Interviewer: The target is lipopolysaccharide heptosyltransferase II from Enterobacteriaceae: MVRQKRWPHYHYAELAKQLIDEGYQVVLFGSAKDHEAGNEILAALNTEQQAWCRNLAGETQLDQAVILIAACKAIVTNDSGLMHVAAALNRPLVALYGPSSPDFTPPLSHKARVIRLITGYHKVRKGDAAEGYHQSLIDITPQRVLEELNALLLQEEA

The starting minibinder is: MSRKIAIFDLDFFNEEIKEYVDELRENYEEFRGKSDKEILKIAFKRYVKNEEHRKRVLKRFGYE

Modelled complex:
């Protein structure tokens, strides 16, 4: 996946830091093509944080990935594809929709939240467009994703 | 007693899942004529319910 369609690595890293501080461990999923992006996320963490973040992109067979998804507490994804797997396994998820999200069907799970920002919104402008990321994904802050995740997790625990 | 797991999916979806579903439809009579969504629901729930396999996978990745 090209950077224009991916949530920025530094946003993933900041979210990972916050989840690790809350007592989670973070697992990065993807195909072999995504392994380099996973390493970019790890490189933005310090050594202590890296002990709790593992890059499994390209490192799992599908049945193994399904079992790990079933064992997780929460999922952040950047398209509709994995939403079907997570929904089938009743896992809380936050989906980050970008400018060319291929699936226009919202998830059919009450444990799914979608974040999709409106173009023309000028409040959040990060200067990292030169790295190939799309502004609509840059504008989705790790704080907003964490708020949605925590809302789902509180609902699940309660 | 490891930490709770959060997954970040960087792009783990389309071709691997499609190949898996097509292989199931091809190799197992119970999946012939079923939609991709039906196959995913049945097969994924079955894999999770296989307690011995689930434990083996979790142990292999250190999550026990």
């Amino acid at each position: 996946m090209v950077r224009q369609k991916r949530w920025p690595h530094y946003h993933y890293a900041e979210l990972a830091k916050q989840l690790i501080d809350e007592g989670y461990q973070v697992v990065l999923f993807g195909s072999a093509k995504d392994h380099e992006a996973g390493n970019e996320i790890l490189a933005a963490l310090n050594t202590e944080q890296q002990a709790w973040c593992r890059n499994l992109a390209g490192e799992t067979q599908l049945d193994q990935a399904v079992i790990l998804i079933a064992a997780c507490k929460a999922i952040v994804t950047n398209d509709s594809g994995l939403m079907h797997v997570a929904a089938a396994l009743n896992r809380p998820l936050v989906a980050l929709y970008g400018p060319s999200s291929p699936d226009f069907t919202p998830p059919l799970s009450h444990k799914a939240r979608v974040i999709r920002l409106i173009t023309g919104y000028h409040k959040v402008r990060k200067g990292d467009a030169a790295e190939g990321y799309h502004q609509s994904l840059i504008d989705i802050t790790p704080q907003r994703v964490l708020e949605e995740l925590n809302a789902l997790l509180l609902q699940e625990e309660a | 007693m490891s930490r709770k797991i959060a997954i970040f999916d960087l792009d783990f979806f389309n071709e691997e899942i499609k190949e898996y579903v097509d292989e199931l439809r091809e190799n197992y009579e119970e999946f012939r004529g079923k939609s991709d969504k039906e196959i995913l629901k049945i097969a994924f729930k079955r894999y999770v319910k296989n307690e011995e396999h689930r434990k083996r996978v979790l142990k292999r990745f250190g999550y026990e």

Designer: Every structure and binding outcome here is computed, and nothing has been measured.

Interviewer: The first trial puts E16D/Y47E into the binder. Glu16 grazes the target's Leu62, and Tyr47 rests against its Asp63. Is predicted affinity left intact?

Designer: It actually increases, so this becomes the baseline. Asp16 makes no steady contact, and Glu47 puts a negative charge near the target's Asp63. The contacts don't explain the gain.

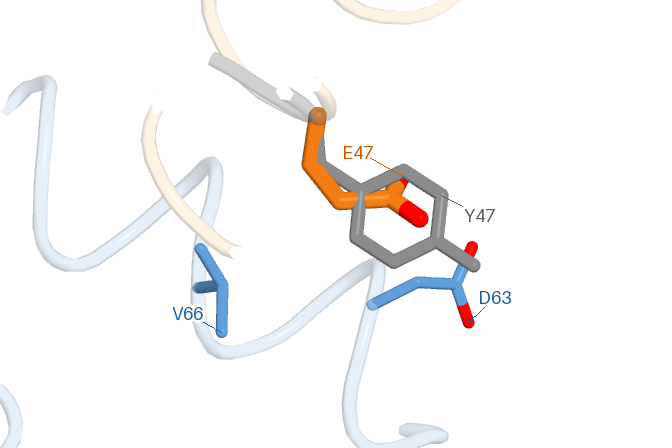
Y47E near target Asp63 and Val66, with the old side chain gray, the new one orange and target residues blue. The close-ups each come from a single predicted structure, whose polar contacts are dashed; some don't hold up in repeat predictions, and the text doesn't count them.

Interviewer: Say we make R3A/I5R/L10D, along the binder's strand and the following loop. Arg3 hydrogen-bonds to the target's backbone, Ile5 touches its Val27 and Cys72, and Leu10 its Tyr12 and Ile41. Gain, loss or no real change?

Designer: A large predicted loss. The binder shifts, and several backbone hydrogen bonds pairing its strand with the target disappear. Swapping two hydrophobic side chains for charged ones probably disrupts that fit, though no substitution is isolated.

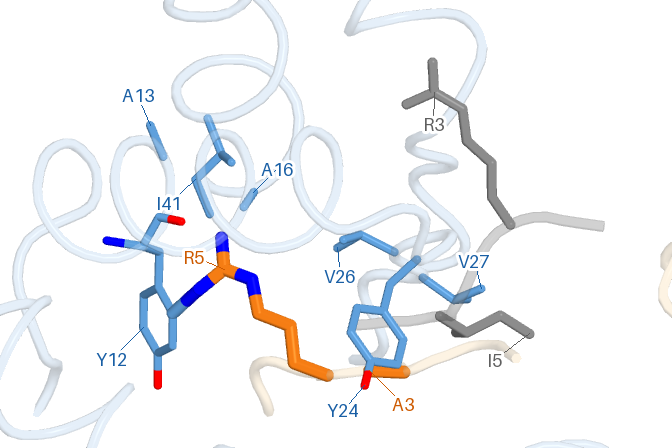
I5R/R3A near target Tyr24, Val26 and Val27, with the old binder laid onto the new pose.

Interviewer: What about L40I/E47Y, in the second helix? Leu40 brushes the target's His84 and Ala88, while Glu47 sits near its Asp63. Does this undermine the baseline?

Designer: No, it keeps pace in the prediction, and the baseline stays. Ile40 meets the target's Val85, and Tyr47 lies against its Asp63 and Val66. Removing the like charge brings no evident benefit in this pair.

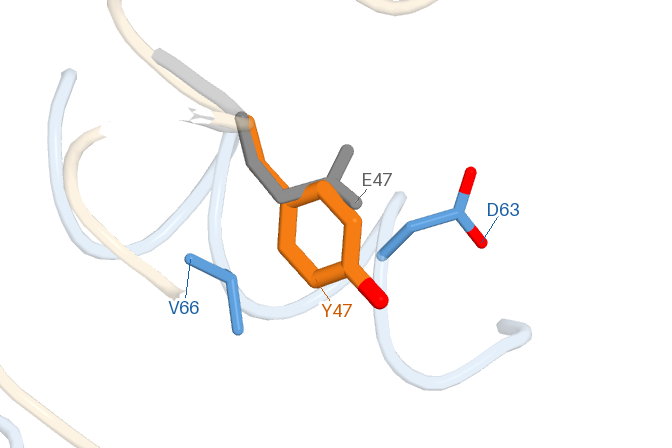
E47Y beside target Asp63 and Val66.

Interviewer: Take L10P/F12Y. Leu10 pairs its backbone with the target's Phe29 and touches its Ile41; Phe12 just reaches its Gly81. Does affinity hold up?

Designer: It is predicted to rise, and both carry forward. The binder shifts, bringing Pro10 against the target's Met1 and Arg6. Our Tyr12 settles on its Phe29, Gly30 and Ser31 and hydrogen-bonds to its Thr60. A ring with a polar tip plausibly suits that spot, but the proline and the shift may matter too.

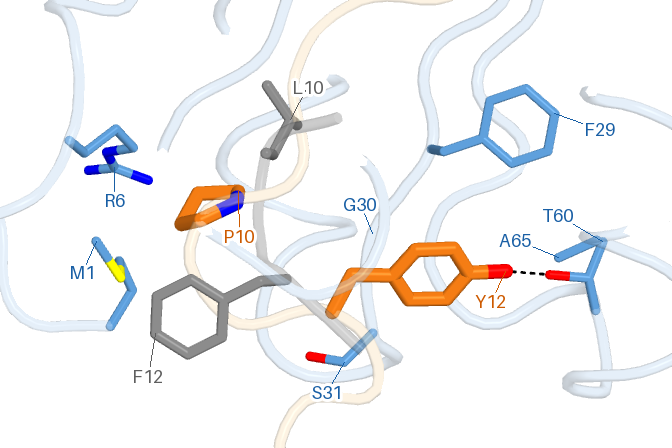
L10P/F12Y with target Met1, Arg6, Phe29, Gly30, Ser31 and Thr60.

Interviewer: Suppose we introduce I7W/D16H. Ile7 now nestles against the target's Tyr12, Val26 and Leu28, with its backbone bonded to Val27 and Phe29 there. Asp16 skims the target's Leu62. Which way does binding go?

Designer: Sharply down in the prediction, with no reliable placement of the binder. I can only infer that tryptophan is too bulky for the space isoleucine fills, as position 16 has little contact to lose.

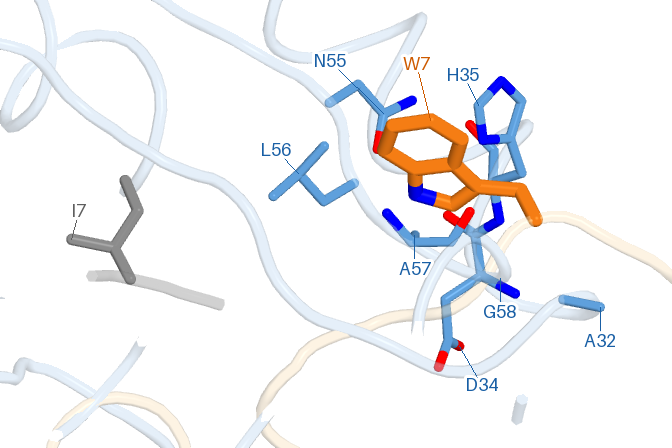
I7W, with the variant laid onto the earlier pose, near target Asp34, His35 and Leu56.

Interviewer: Consider D9A/Y63F. Asp9 hydrogen-bonds through its backbone to the target's Ser80 and lies near its Asp34. Tyr63 leans on its Leu68 and Ala71. Is the baseline undermined?

Designer: No, the prediction improves, giving a new baseline. Ala9 makes only light contacts but removes a like-charge pairing, while Phe63 adds the target's Val27. Less repulsion and a better hydrophobic fit could both contribute.

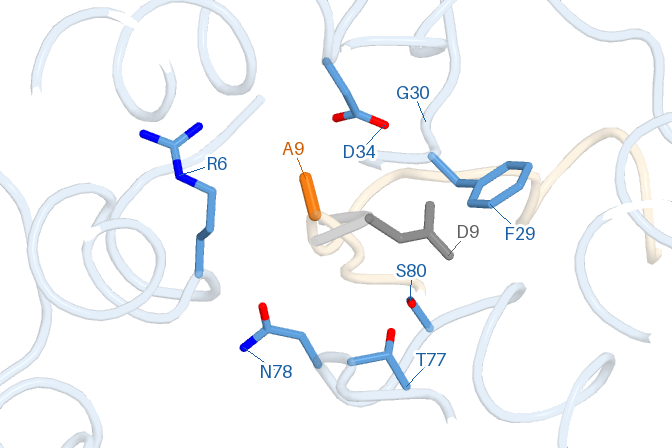
D9A near target Phe29, Asp34, Asn78 and Ser80.

Interviewer: Now K4E/I7P/E47Q. Lys4 hydrogen-bonds to the target's Gln25 and lies along its Val27 and Cys72. Ile7 pairs with that target strand, and Glu47 neighbors the target's Asp63. Does affinity survive?

Designer: No, predicted affinity drops steeply. Gln47 touches the target's Asp63, but Glu4 and Pro7 lose their positions' hydrogen bonds. Proline has no backbone NH to donate, making it my main suspect within a paired strand.

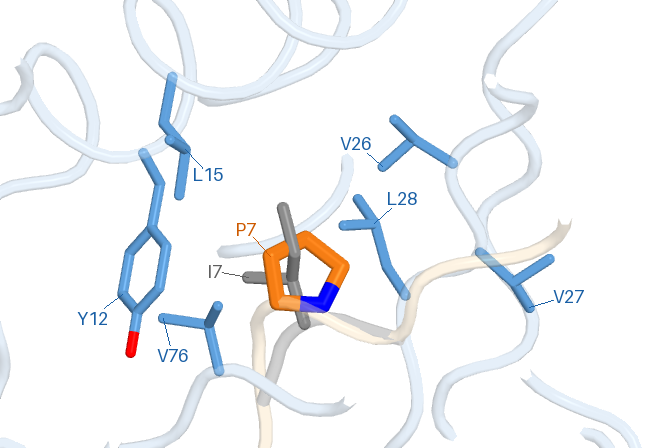
I7P among target Tyr12, Val26, Val27 and Leu28.

Interviewer: Say we make M1T/K4S/K37M. Met1 touches the target's Ala71 and Arg91, Lys4 its Gln25, Val27 and Cys72, and Lys37 faintly its Thr105 and Pro106. Gain, loss or neither?

Designer: No real change is predicted, so we keep the baseline. Thr1 loses most contact and Ser4 retains only a backbone bond to the target's Lys73, while Met37 reaches its Ala88 and Leu108. These changes may cancel.

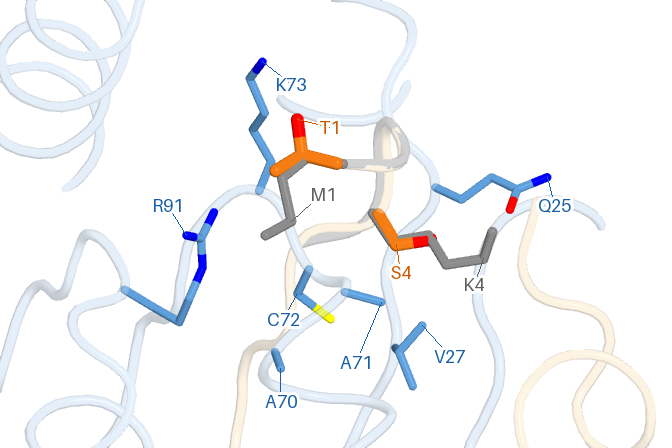
K4S/M1T near target Gln25, Val27, Ala71, Cys72 and Arg91.

Interviewer: With F8T/K45R, we replace Phe8, whose backbone bonds to the target's Val76, and Lys45, at the fringe of its Ala88 and Leu89. Does the baseline suffer?

Designer: No, predicted binding is level, and neither carries forward. Thr8 adds a hydrogen bond to the target's Thr77 and contact with its Leu82, and Arg45 bonds to its Ala88 backbone. Our Phe44 loses the target's Leu89, perhaps offsetting those additions.

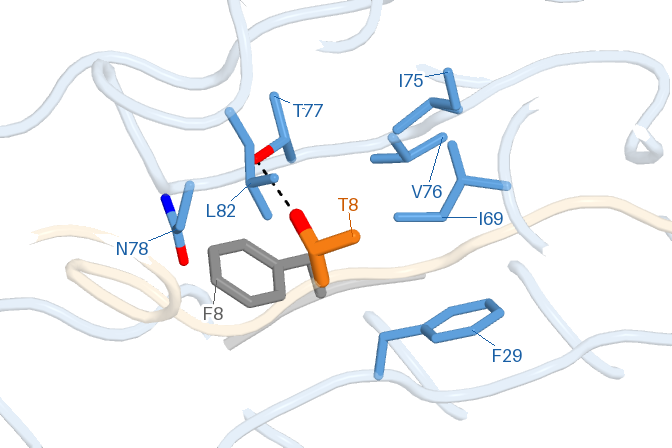
F8T beside target Val76, Thr77 and Leu82.

Interviewer: And R3K/F8S/K41R? Arg3 hydrogen-bonds to the backbone of the target's Glu22 and Gly23, Phe8 pairs with its Val76, and Lys41 touches its Ala88. Is affinity preserved?

Designer: Yes, as modelled, and the baseline stands. Lys3 gives up those two bonds, Arg41 loosens from the target's Ala88, and Ser8 hydrogen-bonds to its Thr77. Position 8 seems not to need a ring, provided its backbone stays paired.

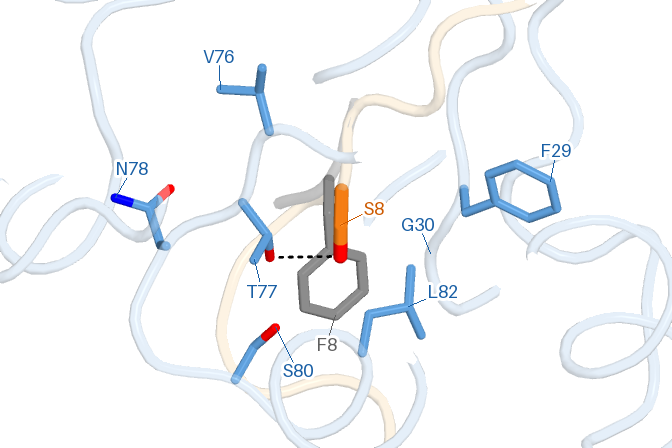
F8S beside target Val76, Thr77 and Leu82.

Interviewer: Suppose we use K4L/I17V. Lys4 bonds to the target's Gln25 and covers its Val27 and Cys72; Ile17 touches its Leu62 and Gly81. Better, worse or unchanged?

Designer: Predicted binding is worse. Leu4 loses the target's Val27 and the Gln25 hydrogen bond, and the shorter Val17 loses its Gly81. Thinner packing may be responsible, although serine at 4 is tolerated in another combination.

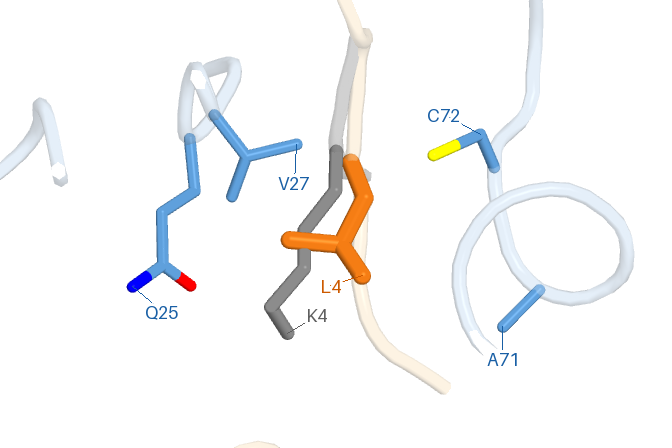
K4L near target Gln25, Val27 and Cys72.

Interviewer: Take F8T/E47I/H53K. Phe8 pairs with the target's Val76. Glu47 lies near its Asp63, while His53 hydrogen-bonds to that aspartate and touches the target's Ile67. Does this set the baseline back?

Designer: No, it builds on it in the prediction, and all three stay. Ile47 covers the target's Asp63, Val66 and Ile67, Lys53 forms a salt bridge with that Asp63, and Thr8 bonds to its Thr77. Since F8T with K45R changes little, I suspect the helix substitutions, which match an acid set among hydrophobic residues.

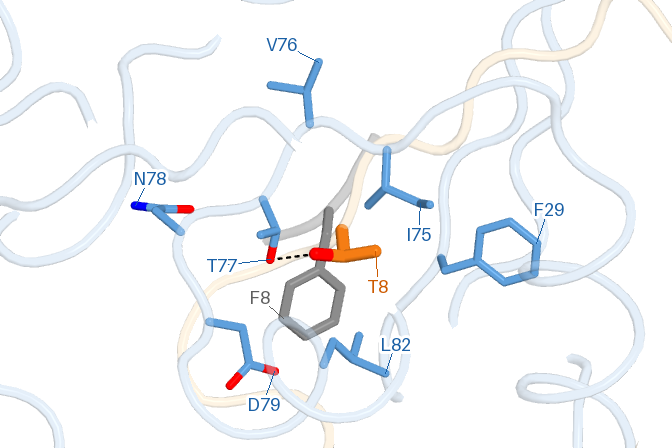
F8T near target Phe29, Thr77 and Leu82.

Interviewer: How about N14E/K45R? Asn14 hydrogen-bonds to the backbone of the target's Gly81, and Lys45 grazes its Ala88 and Leu89. Does affinity remain intact?

Designer: Yes, it is predicted to be similar, so the baseline is unchanged. Arg45 rests on the target's Ala88. Glu14 bonds to its Ser80 but approaches its Asp79, possibly paying for the bond with repulsion.

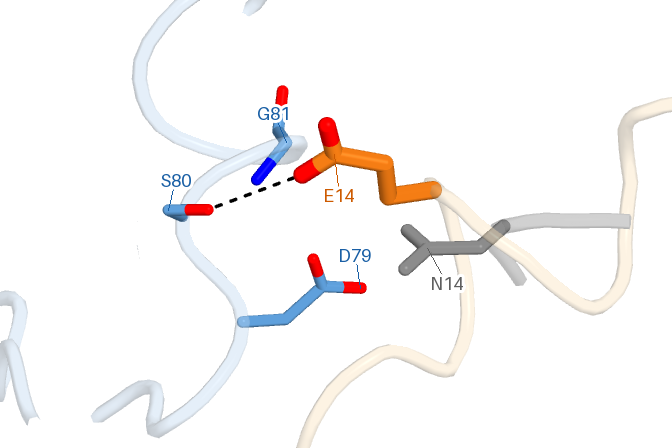
N14E beside target Asp79, Ser80 and Gly81.

Interviewer: Say we make K4M/F61L. Lys4 contacts the target's Gln25, Val27 and Cys72, and Phe61 spreads over its Leu56, Thr60, Gln64 and Leu68. Gain, loss or no change?

Designer: A predicted loss. Met4 moves toward the target's Ala71, leaving its Gln25 and Val27. Of its four packing partners, position 61 keeps only Leu68. That broad patch probably prefers a ring, though either substitution could hurt.

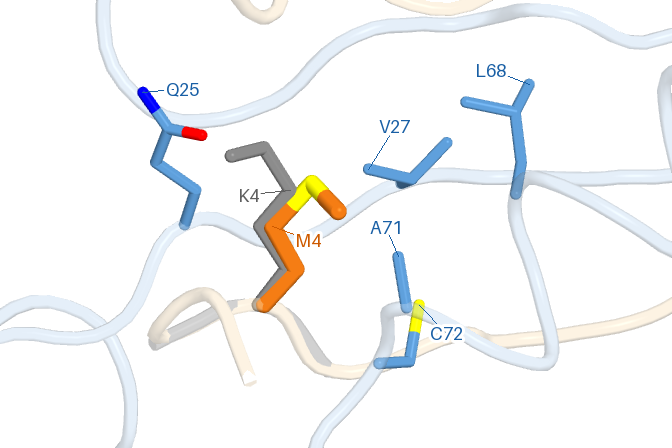
K4M near target Gln25, Val27, Ala71 and Cys72.

Interviewer: Consider R3A/F13Y. Arg3 bonds to the target's Glu22 and Gly23 backbone, and Phe13 touches its Leu62, Ala65 and Leu82. Is anything undermined?

Designer: Predicted binding keeps pace, and the baseline stays. Ala3 remains paired with the target's Gln25, while Tyr13 gains hydrogen bonds to its Thr60. The arginine looks dispensable here, hinting that I5R or L10D drives the earlier loss involving R3A.

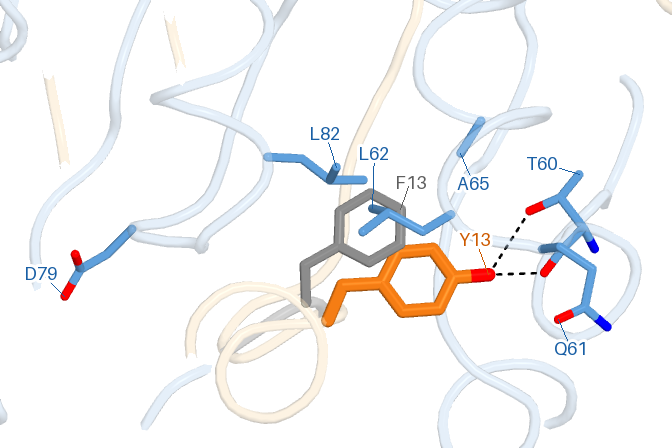
F13Y near target Thr60, Leu62, Ala65 and Leu82.

Interviewer: Now F44L/V57G. Phe44 sits on the target's Val66 and Val85, and Val57 on its Gln64, Ile67 and Leu68. Does affinity hold?

Designer: No, the modelled affinity falls. Leu44 keeps both partners, but Gly57 hardly reaches the target, and our Lys53 and Arg54 come away from its Ile67. Glycine likely removes packing and loosens the third helix.

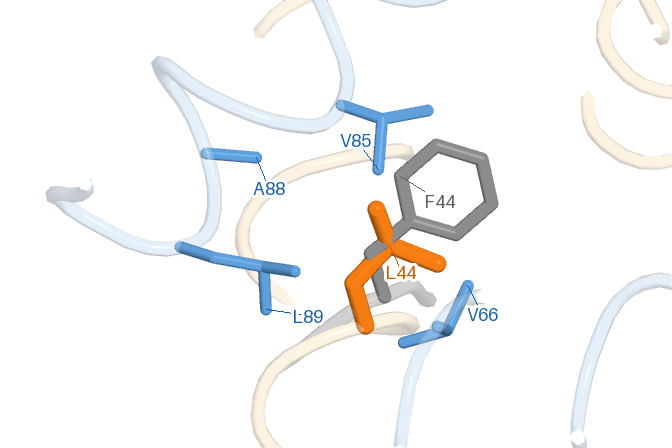
F44L near target Val66, Val85, Ala88 and Leu89.

Interviewer: Suppose we introduce K4F/F13L. Lys4 hydrogen-bonds to the target's Gln25 and lies across its Val27 and Cys72. Phe13 touches its Leu62, Ala65 and Leu82. Gain, loss or neither?

Designer: A predicted gain, and this becomes the baseline. Phe4 loses the Gln25 hydrogen bond but covers all three target residues, which neither leucine nor methionine does. Leu13 keeps only the target's Leu62. The flat ring may suit this strand surface, but its effect isn't isolated.

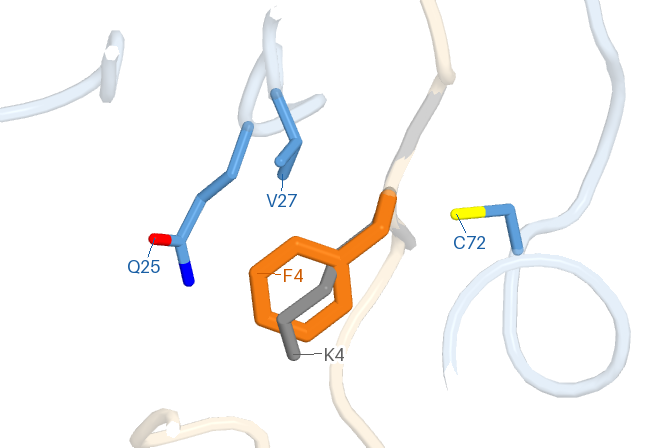
K4F against target Gln25, Val27 and Cys72.

Interviewer: What of Y12S/F63I? Our Tyr12 lies on the target's Phe29, Gly30 and Ser31 and bonds to its Thr60. Phe63 contacts its Val27, Leu68, Ala71 and Cys72. Does the baseline lose ground?

Designer: Yes, predicted binding weakens. Ser12 only brushes the target's Ser31 and Asp34, and Ile63 loses its Ala71 and Cys72. Both smaller side chains probably lack the reach of the rings.

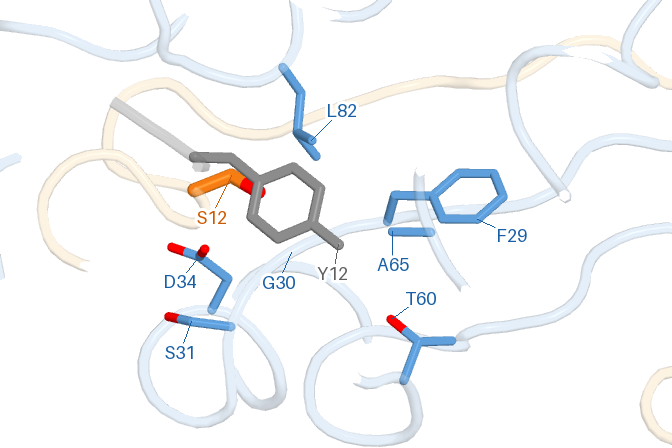
Y12S near target Phe29, Gly30, Ser31 and Thr60.

Interviewer: Take A9D/N14D/K53E. Ala9 pairs with the target's Phe29 and touches its Asp34, Asn14 bonds to its Gly81, and Lys53 forms a salt bridge with its Asp63. Is affinity left intact?

Designer: No, it is predicted to drop. Asp9 gains a salt bridge to the target's Arg6 but loses its backbone pairing and crowds the target's Asp34. Asp14 loses the hydrogen bond, and Glu53 faces the target's Asp63 with like charge. Repulsion and lost bonds plausibly outweigh the new bridge.

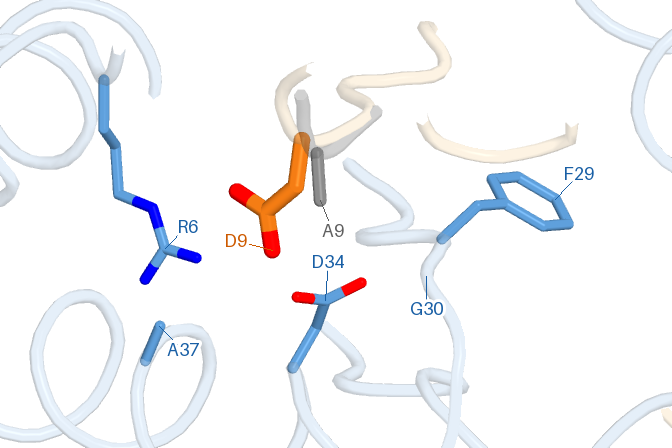
A9D near target Arg6, Phe29 and Asp34.

Interviewer: Which design comes out best overall?

Designer: The baseline reached with K4F/F13L, predicted to bind far better than the start and with a confidently modelled interface. Relative to the start, it carries K4F/F8T/D9A/L10P/F12Y/F13L/E16D/Y47I/H53K/Y63F: MSRFIAITAPDYLNEDIKEYVDELRENYEEFRGKSDKEILKIAFKRIVKNEEKRKRVLKRFGFE

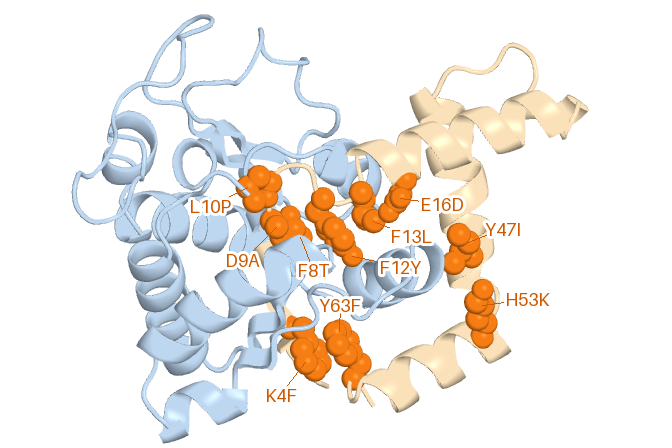
The final complex, with the target pale blue, the binder pale orange and side chains that differ from the start as orange spheres.

Interviewer: So what does this target want from a binder?

Designer: The predictions favor a strand, binder positions 3 to 9, whose backbone pairs with the target's Gln25 to Phe29 on one side and Lys73 to Val76 on the other. They favor phenylalanine at 4, aliphatic side chains at 5 and 7, and alanine at 9, while 3 and 8 are more forgiving. Just beyond, Pro10 and Tyr12 do well together, with the tyrosine reaching the target's Thr60.

Against the target's helix from Asp63 to Ala71, they favor hydrophobic residues at binder positions 44, 47 and 57, lysine at 53, and phenylalanine at 61 and 63.

They disfavor proline or tryptophan at 7, glycine at 57, shrinking the rings at 12, 61 and 63, and added acids at 9 and 53, near the target's Asp34 and Asp63. Because the substitutions come in groups, each preference for a single position remains an inference.